Designing a nanobody against a helix-turn-helix DNA binding domain protein

The surface this nanobody covers on its target, a helix-turn-helix DNA binding domain protein, is a largely hydrophobic patch of helices and loops with a few acidic residues around it. It brings together a helix near the start of the chain and much of the C-terminal region.

Target sequence: MSLMTTDQRVAANVRAELARRRINRQALARAMGIGPMAISRRMSGQVSFSIAELYRVAEILKVDISALIAIDQAVAS

Starting nanobody: QVQLQESGGGLVQAGGSLRLSCAASGSTSSVFLMGWYRQAPGKEREFVAAISLGGRTKYRDSVKGRFTISRDNAKNTVYLQMNSLKPEDTAVYYCAAVEYSGGRLYRYWGQGTQVTVSS

Predicted complex (target, then binder):
Amino acid sequence: MSLMTTDQRVAANVRAELARRRINRQALARAMGIGPMAISRRMSGQVSFSIAELYRVAEILKVDISALIAIDQAVAS
Amino acid sequence: QVQLQESGGGLVQAGGSLRLSCAASGSTSSVFLMGWYRQAPGKEREFVAAISLGGRTKYRDSVKGRFTISRDNAKNTVYLQMNSLKPEDTAVYYCAAVEYSGGRLYRYWGQGTQVTVSS
């Protein structure tokens, strides 16, 4: 497998930031005000995070949006 | 749709400075990153600098310490301050904006502004 979709990479980045902080996905879901199924579907890549949701995640985790949508992917032509 | 308009290019002697501007208009609500690329004749377009809405920056190694990217959120405008210019900085400079929507990245380009650095 040589390529992931953008939303799969975004979901992986969110999971990585949670792991670094030892924050479980249910805690993130509560902070975002969404249910357990909603967070699970986004974390698996079944449903894409919206940009508004990603800004909310970035705020909760105290990271720049570029940690969730990698600058290298965004600036590649 | 996002429209980008660059300005500020020109002819400058080595060691000089220029400030590029890029104004974004249109449907910009999902744009999270803006930046600059450049392309010299016979070369591939290359990344120069980018800035996120949160102010996080990234630079090409060869321009670090000489170029500074900044953002004026009220004007939807990004700037590239280019100091200590060298002949190898000669290129067409393109503004770029990146939008994340529907799980996909969309890239928008300006038409470019010429920067020429004479020795």

Residues are numbered sequentially along each chain, without an antibody numbering scheme. At the start, the binder's CDR1 loop sets F32 and L33 against the target's stretch from I65 to A74, while CDR2 meets target Y55, D64, I71 and D72. CDR3 reaches from target T6 to A76, and framework residues Y37 and F47 cover target V75.

Structures and effects alike are computed rather than measured, each effect by comparing how predicted interfaces rate. Every trial makes one or two swaps in the template, the best design so far, and is judged against it.

1. What does G103K/L105N do in CDR3? It brings a large predicted loss. In the template, G103 lightly brushes target T6, D7 and S48, and L105 rests against T6. The variant cannot be placed reliably on the target, so there are no new contacts to read, and the two swaps cannot be judged separately.

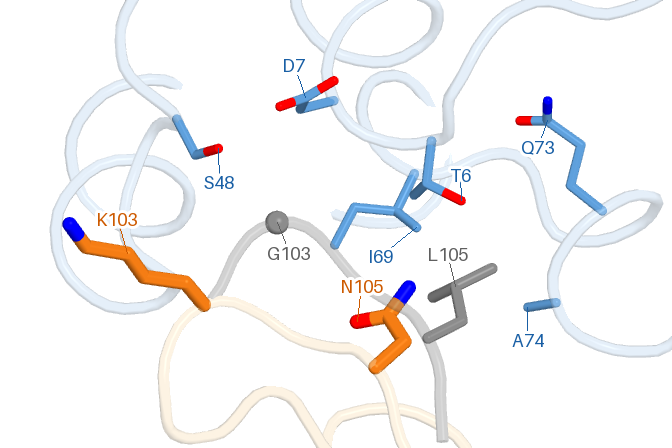
G103K/L105N laid onto the template's pose, with old side chains in gray, new ones in orange and target residues, including T6, D7 and S48, in blue. Throughout, dashed lines are the polar contacts of just the one model drawn; the discussion ignores those that don't recur across predictions.

2. How does L105V fare? The predicted effect is negative. Leucine sits against target T6, whereas the shorter valine only grazes T6 and I69. Contacts elsewhere are both gained and lost, but a plausible reading is that this position needs leucine's reach.

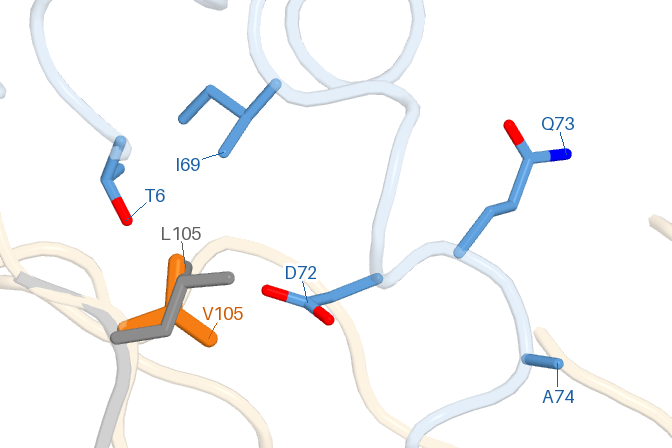
L105V beside target T6, I69 and A74.

3. What about L105R? The result is a large predicted loss. Leucine's contact with target T6 gives way to a complex too uncertain to interpret. Arginine has plenty of reach, so length alone seems insufficient, and its charge may be unwelcome beside this largely nonpolar surface. The template keeps L105.

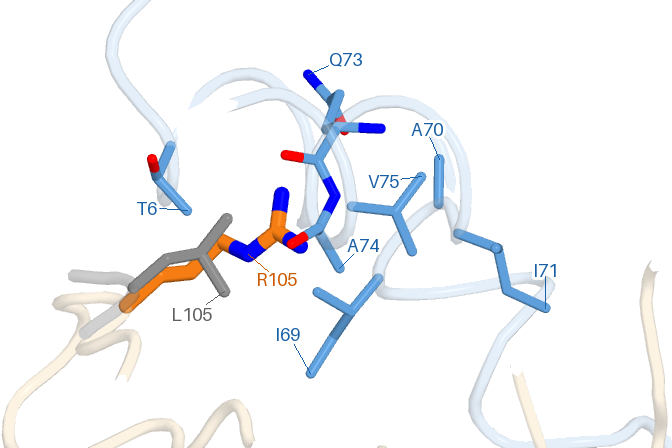
L105R laid onto the template's pose, near target T6, I69 and A74.

4. What happens with S30G/L53I, in CDR1 and CDR2? The pair gives a predicted gain and becomes the template. Position 30 still skims target I51, and position 53 still lies against target Y55. Elsewhere, binder Y100 gains a hydrogen bond to the backbone of target F49, while binder F32, Y37 and K58 each lose contact with part of the C-terminal helix. These changes do not reveal which swap matters.

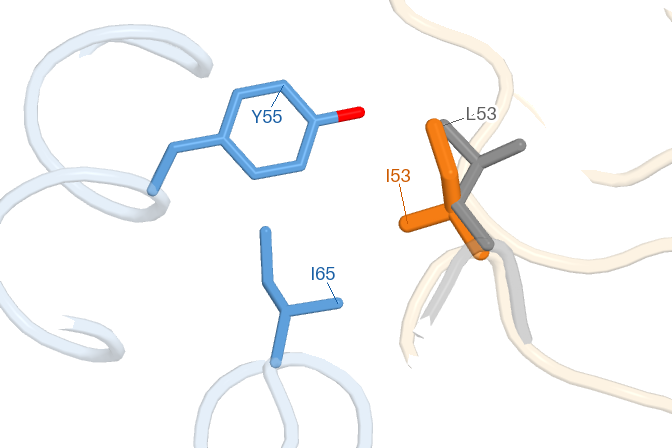
L53I with target Y55 and I65.

5. Does S29W change anything? It produces a predicted loss. Serine at this CDR1 position makes only glancing contact with target I51 and Y55, and tryptophan does no more despite its large ring. The added bulk buys no packing, though the contacts do not explain why it does worse.

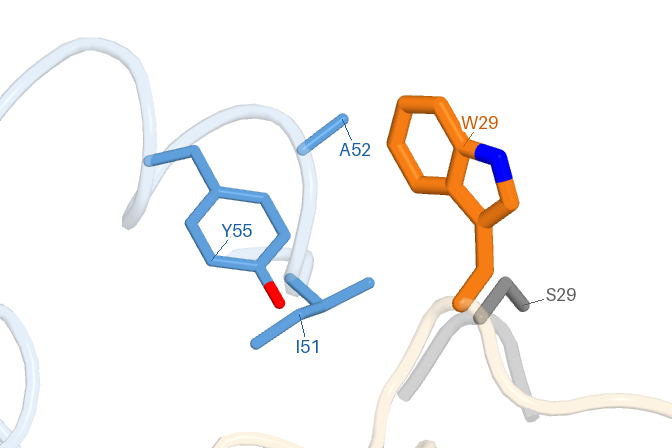
S29W next to target I51, A52 and Y55.

6. What comes of G103S? Its predicted effect is negative. Serine keeps glycine's faint contacts with target T6, D7 and S48, while binder F32 loses its packing against target I65. Glycine allows backbone shapes that other residues find costly, and CDR3 may rely on one here.

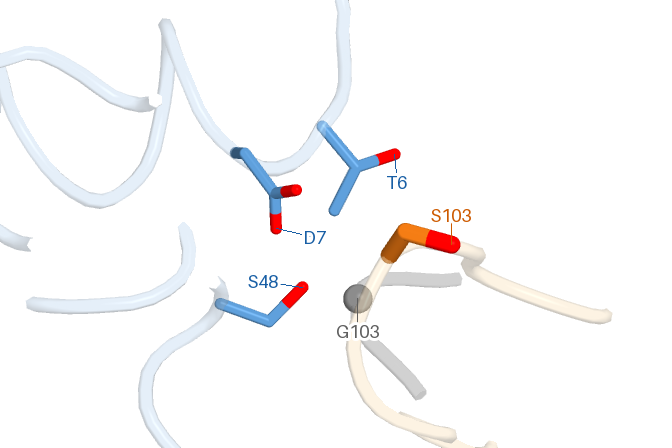
G103S facing target T6, D7 and S48.

7. How does I53L, a return to the starting residue, compare? It comes out as a predicted loss. Both isomers lie against target Y55, and binder Y100 even adds contacts with target D7 and V10, so the contacts offer no clear cause. The trial does isolate part of the earlier pair: with G30 present, isoleucine is favored over leucine.

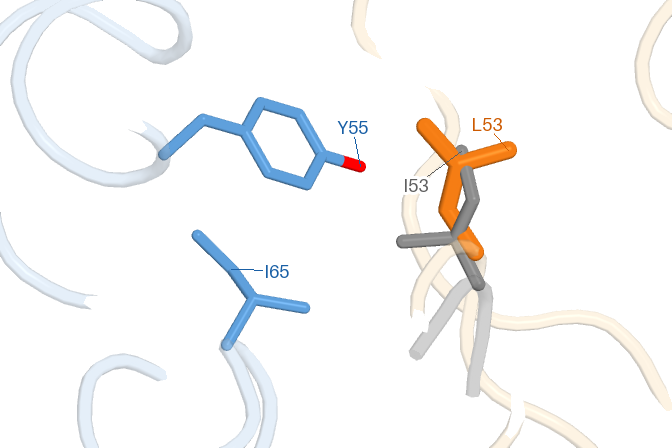
I53L alongside target Y55 and I65.

8. What does G30L do? A large predicted loss follows. Glycine lies just within reach of target I51, and with leucine the nanobody has no dependable placement. There may be little room for a side chain here, or CDR1 may need glycine's backbone freedom.

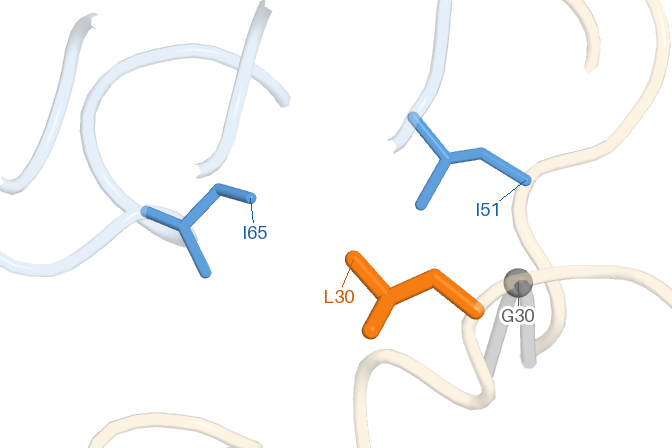
G30L near target I51 and I65.

9. And S52K/R107F, in CDR2 and CDR3? The predicted effect is strongly negative. In the template, S52 hydrogen bonds to target D64, and R107 to the backbone of target A74. Phenylalanine's side chain cannot donate such a bond, and lysine, although opposite in charge to D64, is much longer than serine. Either could be responsible, and the variant's arrangement is too uncertain to say.

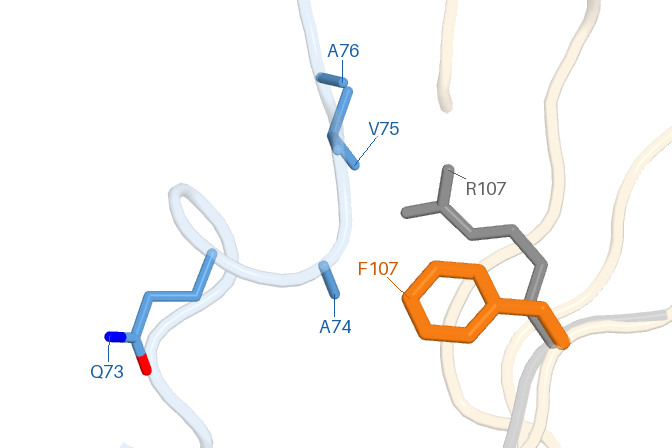
R107F laid onto the template's pose, by target Q73, A74, V75 and A76.

10. Where does G30T lead? To a predicted loss. Threonine presses against target I51 more fully than glycine, and the contacts that binder F32, Y37 and K58 lost in trial 4 return. However, binder Y100 gives up its hydrogen bond to target F49. Even a modest side chain may alter how the loops sit, and extra contact need not mean a better design.

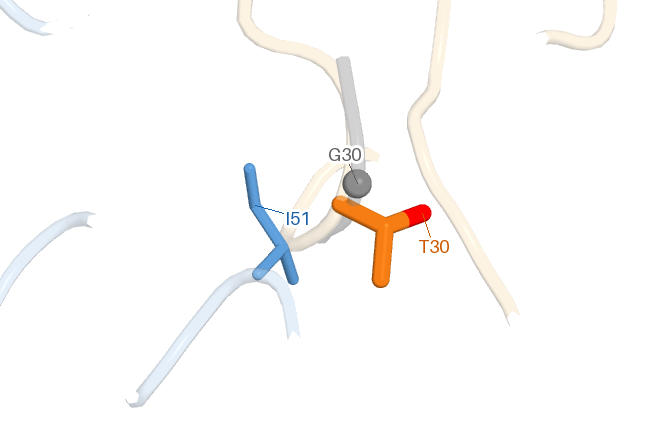
G30T beside target I51.

11. What is the effect of L33F/L105Y? It is a large predicted loss. The template's L33 lies against target V75 and its L105 against target T6, while the variant yields no trustworthy complex. Rigid aromatic rings may fit poorly where the leucines sit, but neither swap is tested alone.

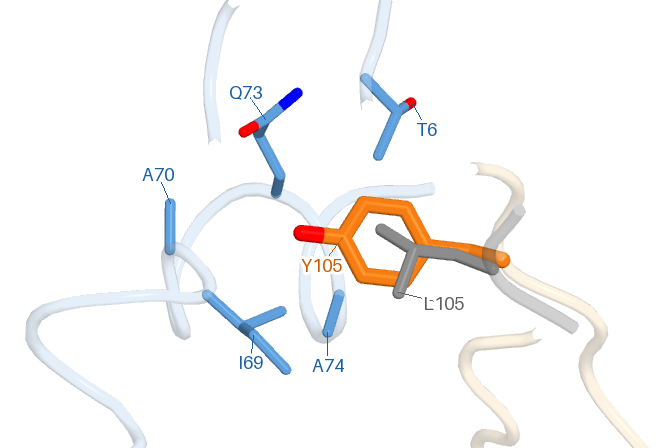
L105Y with target T6, I69 and A74.

12. How does S29F turn out? The predicted effect is positive, and F29 joins the template. Where serine only grazed the target, phenylalanine settles against I51, A52 and Y55, and its backbone hydrogen bonds to Y55. Binder L105 also picks up target I69. The hydrophobic patch by position 29 appears to suit a single ring, whereas the larger tryptophan failed to nestle into it.

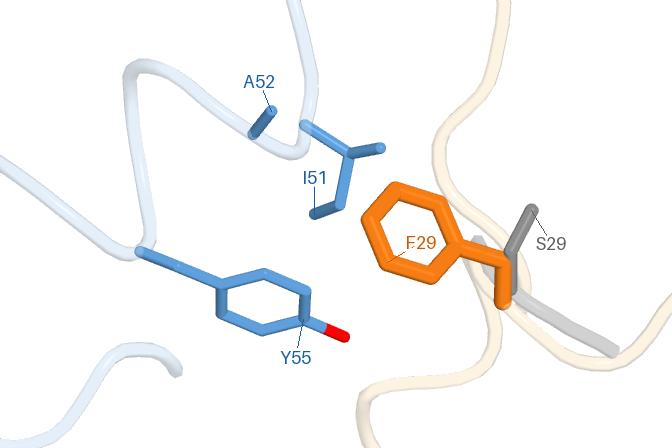
S29F with target I51, A52 and Y55.

13. What follows from G103H? The predicted loss is large. Glycine's light contacts give way to a hydrogen bond from the histidine backbone to target S48, and the nanobody shifts on the target. Binder Y100 and R107 gain contacts, while F32 loses target S66. Together with the serine result, this suggests that the loop is best left without a side chain here.

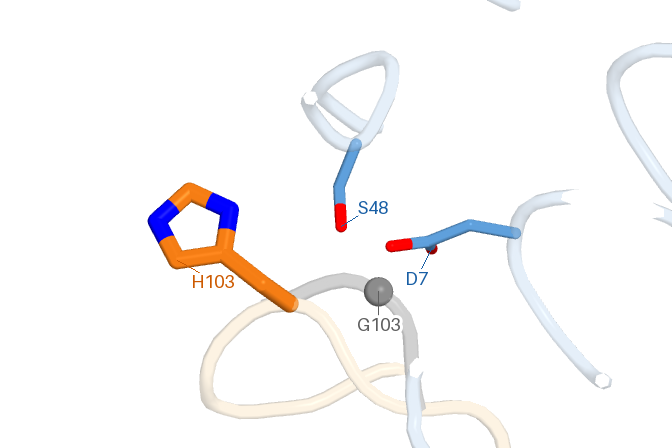
G103H near target D7 and S48.

14. What about G30W? Its predicted effect is strongly negative. Glycine now skims target I51 and Y55, and tryptophan leaves the nanobody's position unresolved. The pattern is consistent with limited space: threonine costs something, and the bigger leucine and tryptophan cost much more.

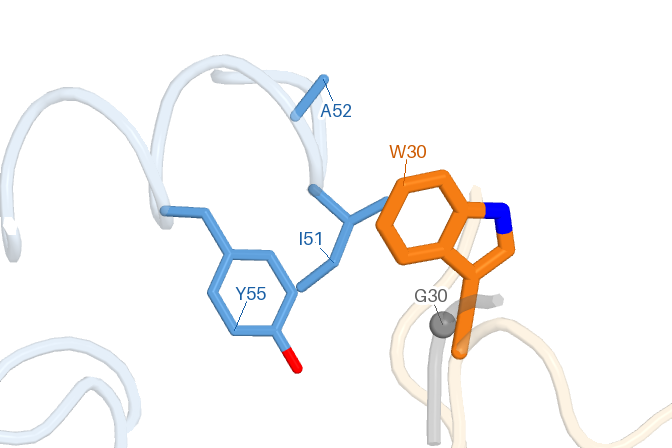
G30W next to target I51, A52 and Y55.

15. How does the design respond to Y100D in CDR3? With a large predicted loss. Tyrosine lies among target T6, F49, I51, L54 and I69 and hydrogen bonds to the F49 backbone. No reliable complex emerges with aspartate. A short, charged side chain probably cannot fill this hydrophobic site, and burying it would mean stripping away tightly held water.

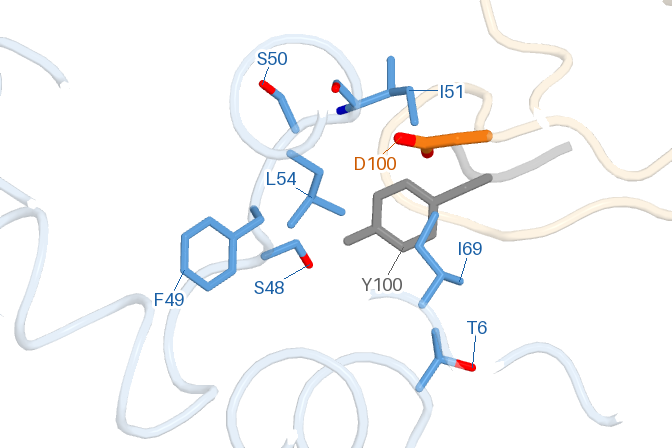
Y100D laid onto the template's pose, among target T6, F49, I51, L54 and I69.

16. And Y100W? The prediction is essentially unchanged, so Y100 stays. Tryptophan preserves the contacts with target T6, I51, L54 and I69 and the bond to the F49 backbone, trading packing against F49 for V10. Both residues offer an aromatic surface with a hydrogen bond donor, which may be what this site needs.

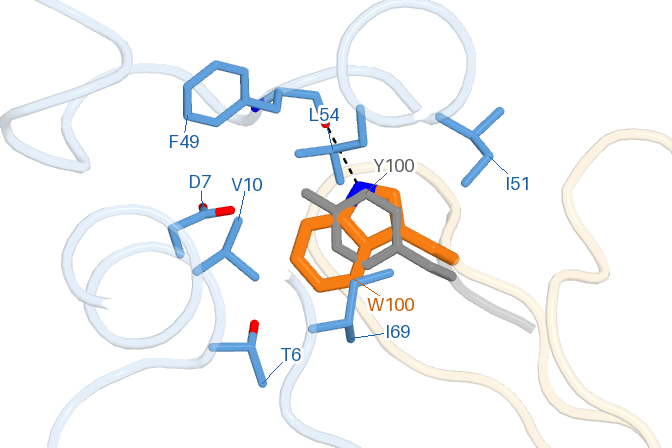
Y100W among target T6, V10, F49, I51, L54 and I69.

17. What does I53M do? Its predicted effect is neutral, and the template retains I53. Methionine meets target Y55 as isoleucine does, although binder F29 loses its backbone hydrogen bond to that residue. More than one aliphatic shape is evidently tolerated, and why leucine does less well remains unexplained.

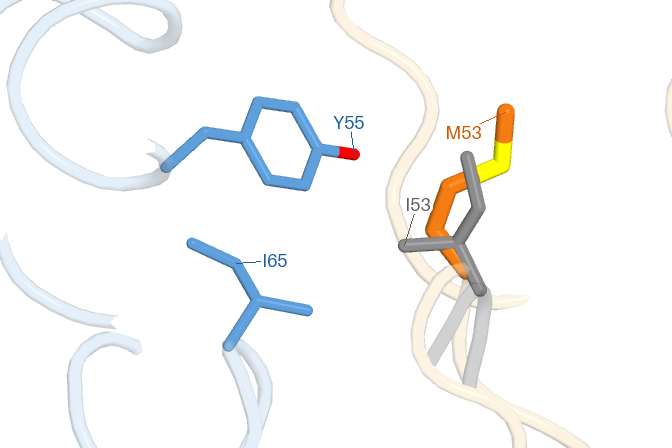
I53M beside target Y55 and I65.

18. How does F32W fare in CDR1? It delivers a predicted gain and is carried forward. Tryptophan keeps phenylalanine's contacts with target I65, S66 and I69 and extends to I71 and A74. Elsewhere, binder G103 gains a backbone-to-backbone hydrogen bond with target D7, while Y100 and L105 lose some packing. The broader ring probably helps by covering more of this nonpolar stretch.

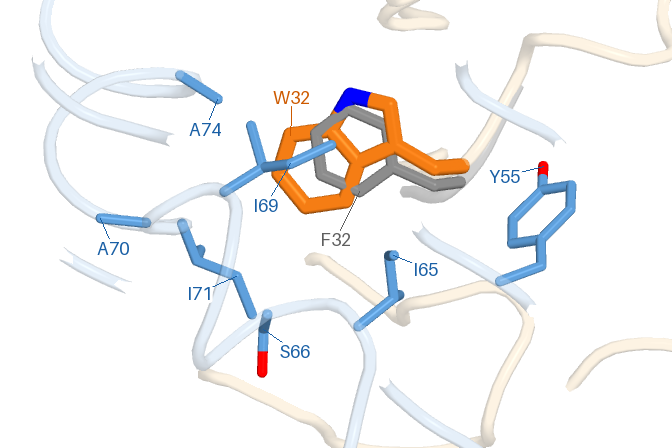
F32W with target I65, S66, I69, I71 and A74.

The best design overall carries S29F/S30G/F32W/L53I. It shows a large predicted gain over the starting nanobody, and its interface is modelled with moderate confidence.

Final nanobody: QVQLQESGGGLVQAGGSLRLSCAASGSTFGVWLMGWYRQAPGKEREFVAAISIGGRTKYRDSVKGRFTISRDNAKNTVYLQMNSLKPEDTAVYYCAAVEYSGGRLYRYWGQGTQVTVSS

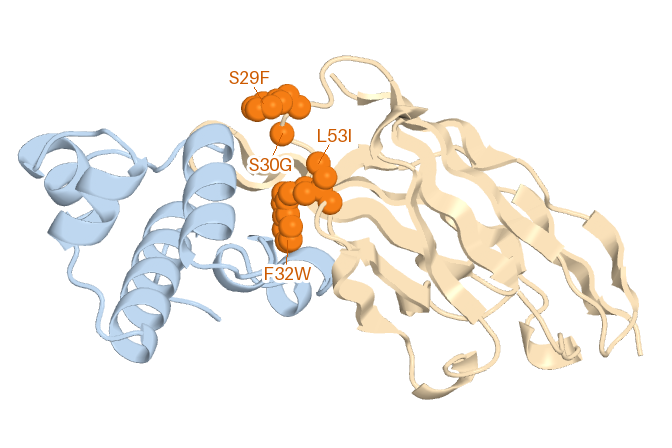
The whole final complex, with the target in pale blue, the binder in pale orange and the side chains that differ from the start as orange spheres.

So what does this target want from a binder? The predictions favor aromatic side chains matched in size to its hydrophobic patches. Binder position 29 prefers phenylalanine against target I51, A52 and Y55, while position 32 prefers tryptophan along the stretch from I65 to A74. Position 100 takes tyrosine or tryptophan, either of which covers target I51, L54 and I69 while hydrogen bonding to the F49 backbone.

Around those rings, the predictions favor isoleucine or methionine at binder position 53, leucine at 105, and glycine at 30 and 103. The best design also retains the hydrogen bonds from binder S52 to target D64 and from binder R107 to the target's A74 backbone, though these residues were only swapped together. Binder K58's salt bridge to target D72 and the framework contacts with target V75 remain too, but were never tested by a swap.

The predictions argue against adding side chains at binder positions 30 and 103, especially bulky ones. They also disfavor aspartate at 100, arginine or the shorter valine at 105, leucine at 53 and tryptophan at 29. On this surface, extra bulk is expected to help only where it can lie against the target without disturbing the loop that carries it.